# Reading an antibody interface on a BolA family protein

The target was a bacterial BolA family transcriptional regulator, possibly a single domain of the full protein. Its binding site combined helical surface with neighbouring loops, and the binder was an antibody Fv.

Target sequence: MTTPDEIRRYLETALPGAEIAVEDTTGAGDHFEVRVSAAAFAGKTLVEQHQVVYRALGKLMPQIHALSLRTEAP

Starting design: VH: QVQLVQSGAEVKKPGASVKVSCKAFGYTFTDYKIHWVRQAPGQGLEWVGWIDPKSGKTNYAQKFQGRVTMTRDTSISTAYMELSRLRSDDTAVYYCARHNPHLLALDIWGQGTMVTVSS VL: DIQMTQSPSSVSASVGDRVTIACRASESIIRILNWYQQRPGKAPQLLIYEANKLQSGVPSRFSGSGSGTDFTLTINSLQPEDFATYYCQQDFDYPTTFGGGTKLEIK

Predicted complex (target, then binder):
Amino acid sequence: MTTPDEIRRYLETALPGAEIAVEDTTGAGDHFEVRVSAAAFAGKTLVEQHQVVYRALGKLMPQIHALSLRTEAP
Amino acid sequence: QVQLVQSGAEVKKPGASVKVSCKAFGYTFTDYKIHWVRQAPGQGLEWVGWIDPKSGKTNYAQKFQGRVTMTRDTSISTAYMELSRLRSDDTAVYYCARHNPHLLALDIWGQGTMVTVSS
Amino acid sequence: DIQMTQSPSSVSASVGDRVTIACRASESIIRILNWYQQRPGKAPQLLIYEANKLQSGVPSRFSGSGSGTDFTLTINSLQPEDFATYYCQQDFDYPTTFGGGTKLEIK
């Protein structure tokens, strides 16, 4: 179980200057919708962008049961 | 087996152009970007750029912008890099490499193509 | 652009030795750091991806560590086939960039 604030902090640390929105879609701390706009996504496919996000979340990933990602370059 | 096979060595005069081919085997060509990386004799690795075979979109290192063109022919699973207005400091081995989007790494490399530019 | 600095530029070592090679990024790349091995006259080969994950077929005597800006490649119990040049590479941002290389030579 984790929180929107913790997910946001991990992403902000890994991707300085990114635009980030996080929602706990069930209220149970295990299903999240995450939107990220980051400069590091430029020139990357969606698969590549999502791989960057997974590495940014790191040790939080096991605590997330369901993750819906939307990623884009600014 | 997964592999990239490049065209043979080239000897060119300054001012000429060279086009190196890179044929993919054993995987779905359009699922992976092809990067081009060169290595001058006794020197390190230098990124030239990539092509996305699905879209044909390219990204070039700034130092090669205006002199390099990357293309592909998806019907024969082949990527190409053309470098124009050659000069002696373009002498290098040119590698193509597959970028694996799950690894975020260059996981398969061609054998390299030596391009020698001399007068 | 993200600059990658490798040290040392060369290492002289004996079979059976433990060798460490350092790589530093000019800004954080999280763990999007790869290591390649290049034997003389051969193309580079992927050794490690995501800082510490071994590519298929790579012996367990190779290991990687680090996160952020500072990374290390370690070779335990050096073998004759390990004498090669090693390159780090960041794949976090374009242009993707390589370290200057570390040549590992037999003592």

Residues are numbered sequentially along each chain, not by an antibody convention. Nothing was assayed: all structures and effects on binding were model predictions. Each design made one change to the best design so far, and only predicted improvements were carried forward.

## The charged residues of the target helix

The first design made the heavy-chain change Lys33Thr; relative to the starting design, predicted binding deteriorated sharply. In CDR-H1, the lysine had formed a salt bridge with target Glu48 and a hydrogen bond to the backbone of target Gly43. Threonine only grazed target Thr45 and Glu48, probably lacking both the reach and the charge that this position called for.

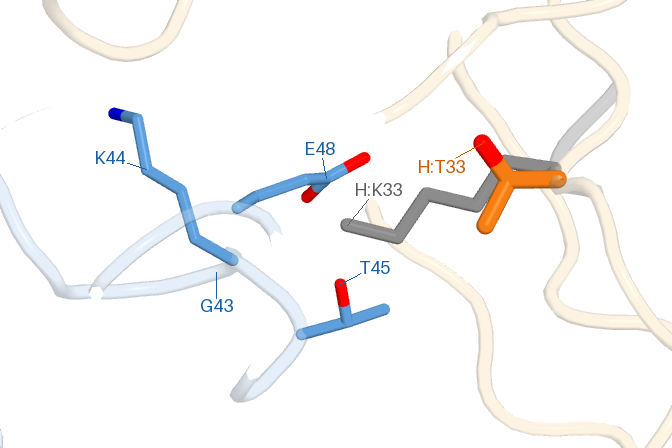
Heavy-chain Lys33Thr, with the old side chain in gray, the new one in orange, and target Gly43, Lys44, Thr45 and Glu48 in blue. Each close-up shows one of several predicted models, with close polar atoms joined by dashes; the description keeps to bonds found in a majority of the models.

Carrying light-chain Glu50Asp, the antibody was predicted to be a stronger binder than the starting design, and it became the best design so far. Either acid at this CDR-L2 position lay against target Arg55 and formed a salt bridge with it. With aspartate, however, light-chain Ile30 also contacted that arginine. Shortening the acid by one methylene may have held the arginine where neighbouring side chains could enclose it better.

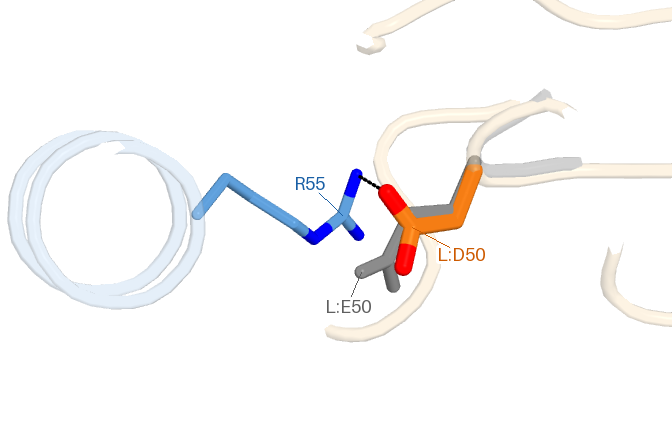
Light-chain Glu50Asp beside target Arg55.

## CDR-L1 and CDR-H3 along the helical surface

The light-chain Ile30Met mutant was expected to bind less avidly than the best design so far. Isoleucine in CDR-L1 had rested against target Ala14, Arg55 and Ala56, and methionine met the same residues. The contacts did not explain the loss, although a flexible chain generally costs more to immobilize than a branched one.

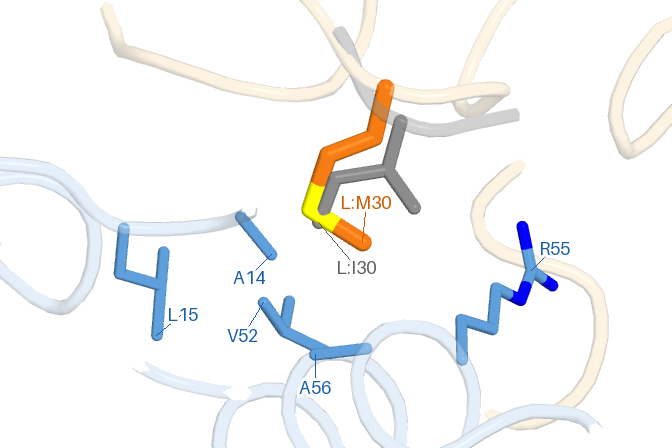
Light-chain Ile30Met among target Ala14, Leu15, Val52, Arg55 and Ala56.

Next came heavy-chain Pro101Met; relative to the best design so far, computed binding deteriorated. Both residues at this CDR-H3 position touched target Val47 and Glu48, so no lost partner accounted for the result. Proline restricts its own backbone, and it may have helped hold the loop in a shape suited to the helix.

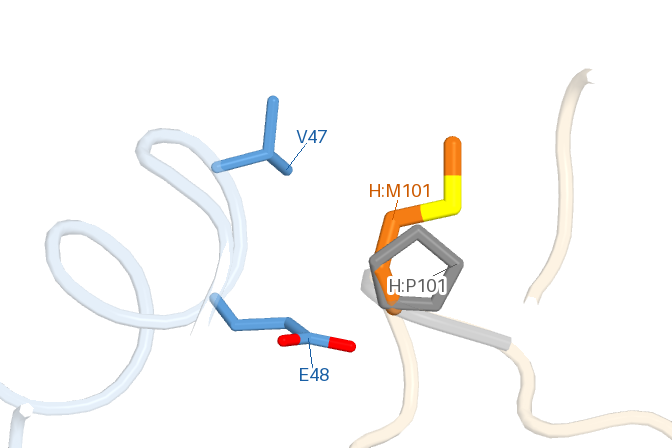
Heavy-chain Pro101Met with target Val47 and Glu48.

With light-chain Ile30Phe, the antibody was modelled as a much weaker binder than the best design so far. Phenylalanine kept target Ala14 and reached Thr13, but gave up the isoleucine's contacts with target Arg55 and Ala56. Light-chain Phe92 also lost touch with target Ala40. The ring was probably too bulky for this spot, unsettling the fit beyond its own position.

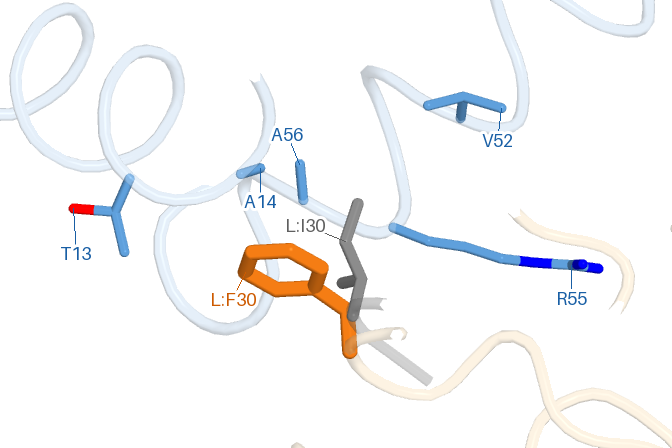
Light-chain Ile30Phe among target Thr13, Ala14, Val52, Arg55 and Ala56.

The light-chain Ile32Leu mutant was predicted to hold the target less tightly than the best design so far. Leucine preserved this CDR-L1 residue's contacts with target Val52 and Arg55, but light-chain Ile30 no longer met Arg55. Because leucine and isoleucine are isomers, the result suggested that the position of the branch mattered to the fit around the arginine.

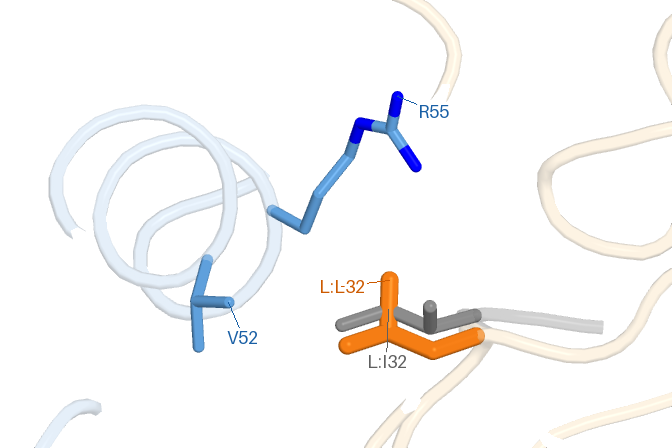
Light-chain Ile32Leu beside target Val52 and Arg55.

Another design introduced heavy-chain Pro101Asn; against the best design so far, predicted binding fell steeply. Whereas proline had lain against target Val47 and Glu48, asparagine made no lasting contact with the target. A polar amide is a poor partner for valine, and any loop constraint supplied by proline would have been lost as well.

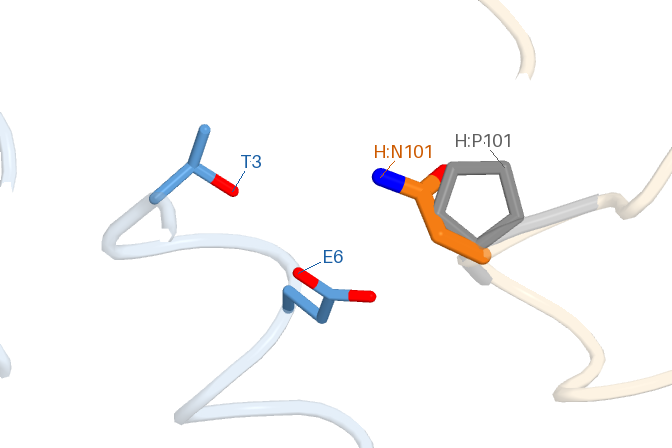
Heavy-chain Pro101Asn, with the old binder laid onto the new pose and target Thr3 and Glu6 drawn.

Carrying heavy-chain Leu104Thr, the antibody was expected to be a far weaker binder than the best design so far. This CDR-H3 leucine had spanned target Glu48, Gln51 and Arg55, on successive turns of the helix. The variant could not be placed reliably on the target, leaving its contacts unknown. Long polar residues have hydrocarbon stems that leucine can cover, and the smaller, more polar threonine plausibly could not do the same.

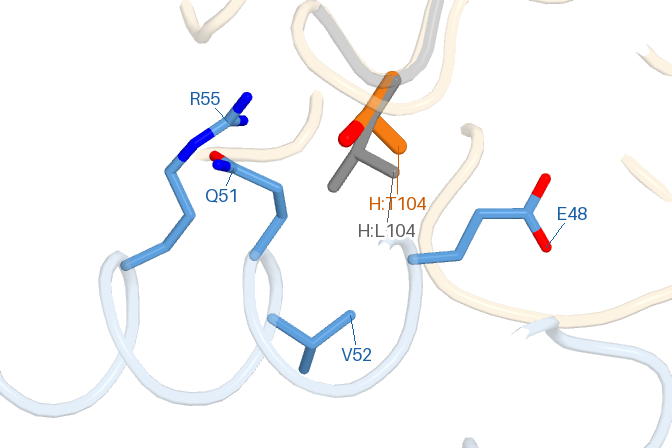
Heavy-chain Leu104Thr laid onto the earlier design's pose, with target Glu48, Gln51, Val52 and Arg55.

The heavy-chain Pro101Tyr mutant was computed to bind less avidly than the best design so far. Tyrosine retained the contact with target Val47 but not that with Glu48. Like methionine, it offered nonpolar surface and cost less than asparagine, suggesting that this position benefited both from covering the valine and from proline's compact, constrained shape.

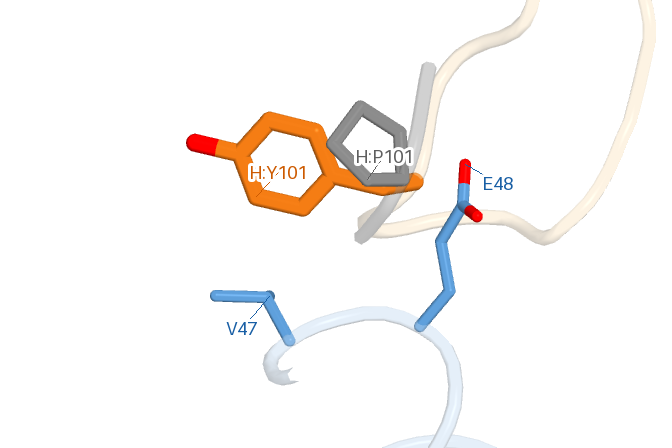
Heavy-chain Pro101Tyr with target Val47 and Glu48.

The next change was light-chain Ile32Trp; relative to the best design so far, modelled binding deteriorated greatly. Isoleucine had sat against target Val52 and Arg55, whereas the variant yielded no trustworthy bound arrangement. Taken with the leucine result, this pointed to a closely fitted space with little room for an indole ring.

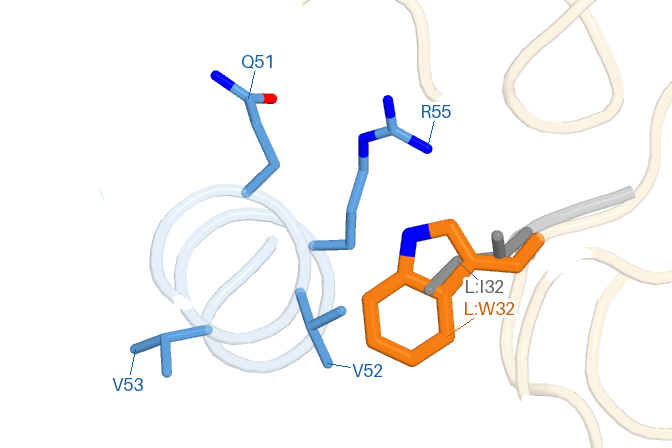
Light-chain Ile32Trp laid onto the earlier design's pose, with target Gln51, Val52, Val53 and Arg55.

## The CDR3 loops against the target's loops and helix

Bearing light-chain Phe92Asn, the antibody was predicted to be a much weaker binder than the best design so far. The CDR-L3 phenylalanine had nestled against target Leu15 and Ala40 while making a backbone hydrogen bond to target Lys44. Asparagine kept only the hydrogen bond, implying that much of this position's value lay in the hydrophobic contacts of the ring.

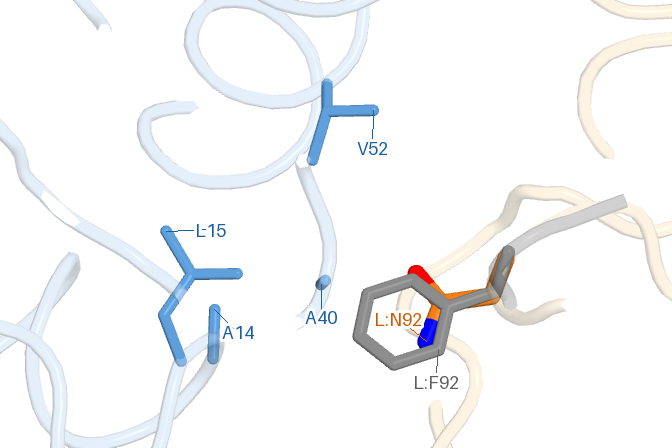
Light-chain Phe92Asn among target Ala14, Leu15, Ala40 and Val52.

The heavy-chain Leu104His mutant was expected to bind far less avidly than the best design so far. No dependable complex emerged to compare with the leucine's contacts on target Glu48, Gln51 and Arg55. Histidine is larger than threonine, so insufficient size alone seemed an unlikely explanation for both losses. Its flat, polar ring probably matched the helix poorly.

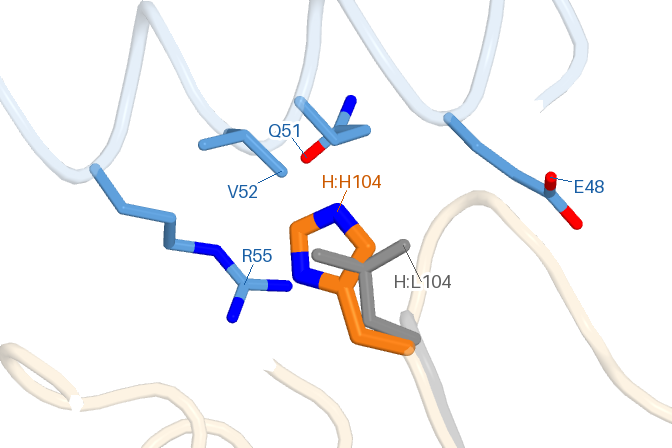
Heavy-chain Leu104His laid onto the earlier design's pose, with target Glu48, Gln51, Val52 and Arg55.

Then came heavy-chain Leu103Phe; compared with the best design so far, computed binding declined. Both residues at this CDR-H3 position made a backbone hydrogen bond to target Arg55, so the contacts left the decline unexplained. An indirect effect of the larger side chain on the loop was one possibility.

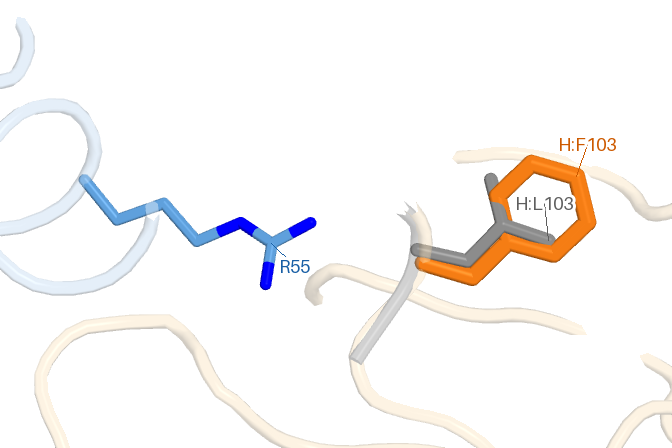
Heavy-chain Leu103Phe beside target Arg55.

Carrying heavy-chain His99Gln, the antibody was modelled as a weaker binder than the best design so far. Histidine in CDR-H3 had both hydrogen-bonded to target Glu48 and pressed against it, while glutamine merely brushed it. Glutamine can also donate hydrogen bonds, but the more rigid ring apparently positioned its donor better.

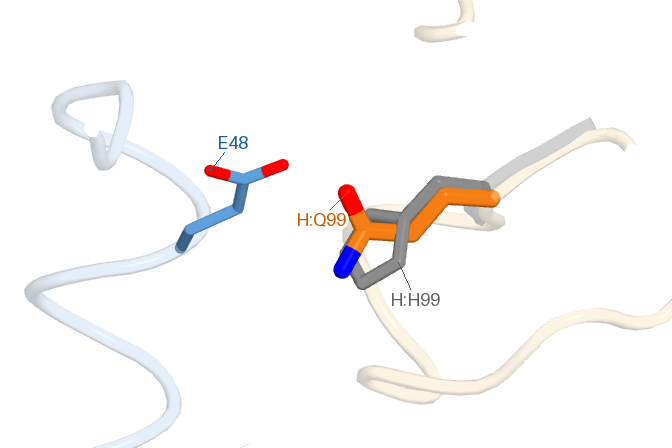
Heavy-chain His99Gln beside target Glu48.

The light-chain Tyr94Asp mutant was predicted to bind less tightly than the best design so far. In CDR-L3, tyrosine had covered target Gly43, whereas aspartate made only glancing contact with target Ala42, Gly43 and Lys44. Glycine leaves the backbone accessible to a broad ring, and a short carboxylate probably could not use that surface.

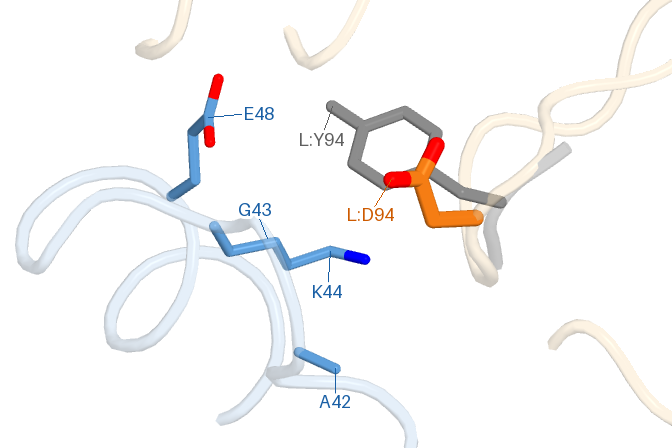
Light-chain Tyr94Asp with target Ala42, Gly43, Lys44 and Glu48.

A further design introduced heavy-chain Leu104Trp; relative to the best design so far, predicted binding deteriorated severely. Leucine's seat on target Glu48, Gln51 and Arg55 gave way to a complex too uncertain to interpret. Since tryptophan offers ample nonpolar surface, the changes at this position together suggested a need for leucine's size and shape as well as its hydrophobicity.

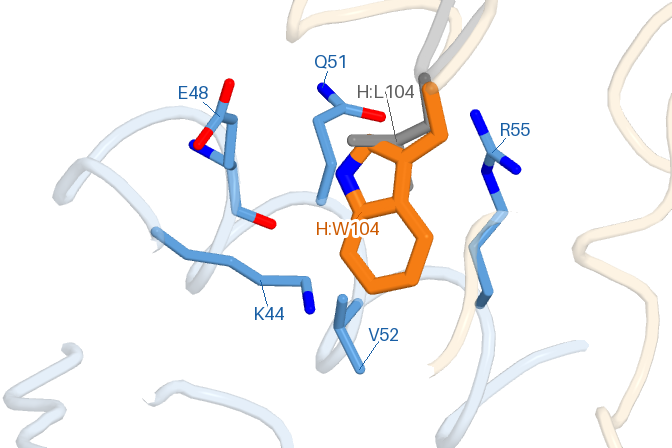
Heavy-chain Leu104Trp laid onto the earlier design's pose, with target Lys44, Glu48, Gln51, Val52 and Arg55.

With heavy-chain His102Tyr, the antibody was expected to be a stronger binder than the best design so far, and the change was kept. This CDR-H3 histidine had only skimmed target Val47, Gln51 and Arg55. Tyrosine settled against Val47, and its backbone hydrogen-bonded to Arg55. The larger ring may have reached hydrophobic surface that histidine left underused, seating the loop more closely.

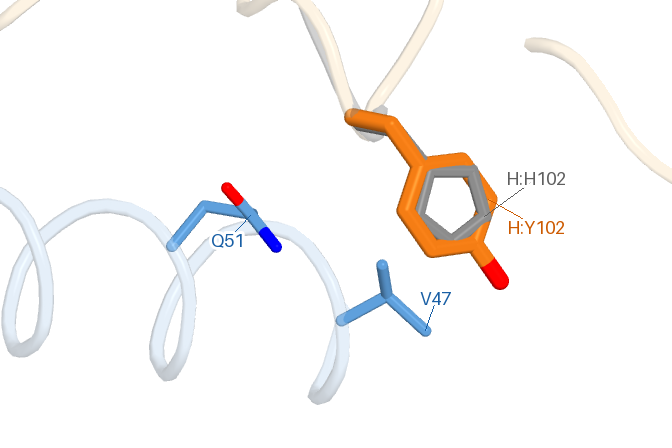
Heavy-chain His102Tyr with target Val47 and Gln51.

## The interface as a whole

The best design overall combined light-chain Glu50Asp with heavy-chain His102Tyr. It was predicted to bind far better than the starting design, and its interface was modelled with confidence.

Final design: VH: QVQLVQSGAEVKKPGASVKVSCKAFGYTFTDYKIHWVRQAPGQGLEWVGWIDPKSGKTNYAQKFQGRVTMTRDTSISTAYMELSRLRSDDTAVYYCARHNPYLLALDIWGQGTMVTVSS VL: DIQMTQSPSSVSASVGDRVTIACRASESIIRILNWYQQRPGKAPQLLIYDANKLQSGVPSRFSGSGSGTDFTLTINSLQPEDFATYYCQQDFDYPTTFGGGTKLEIK

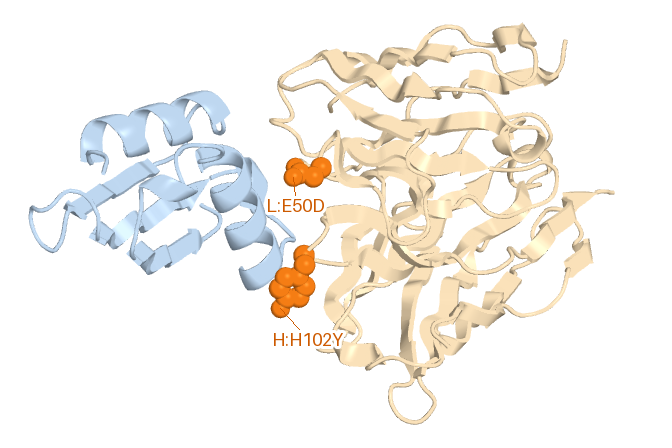
The whole final complex, with the target in pale blue, the binder in pale orange, and the side chains of light-chain Glu50Asp and heavy-chain His102Tyr as orange spheres.

The predictions favored a binder organized around two opposite charges on the target. Target Glu48 was best served by a long cation, heavy-chain Lys33, and a ring that could hydrogen-bond, heavy-chain His99. Target Arg55 suited a short acid, light-chain Asp50, together with the branched hydrocarbons of light-chain Ile30 and Ile32 and backbone hydrogen bonds from heavy-chain Tyr102 and Leu103.

Around those charges, the predictions favored closely fitted nonpolar surface. Heavy-chain Leu104 lay along the helix, while compact heavy-chain Pro101 and aromatic Tyr102 covered target Val47. Aromatic rings also suited light-chain Phe92, against target Leu15 and Ala40, and light-chain Tyr94, over target Gly43. Heavy-chain Trp50 shared that glycine contact but was never varied.

The changes to avoid, on these predictions, were removing the charge and reach of heavy-chain Lys33, placing bulky rings at light-chain positions 30 and 32 or heavy-chain position 104, and exchanging fitted hydrophobic residues for small polar ones. Even conservative swaps of the light-chain isoleucines were disfavored. The predicted gains came from shortening an acid while keeping its salt bridge and from giving a loosely engaged position a larger aromatic ring.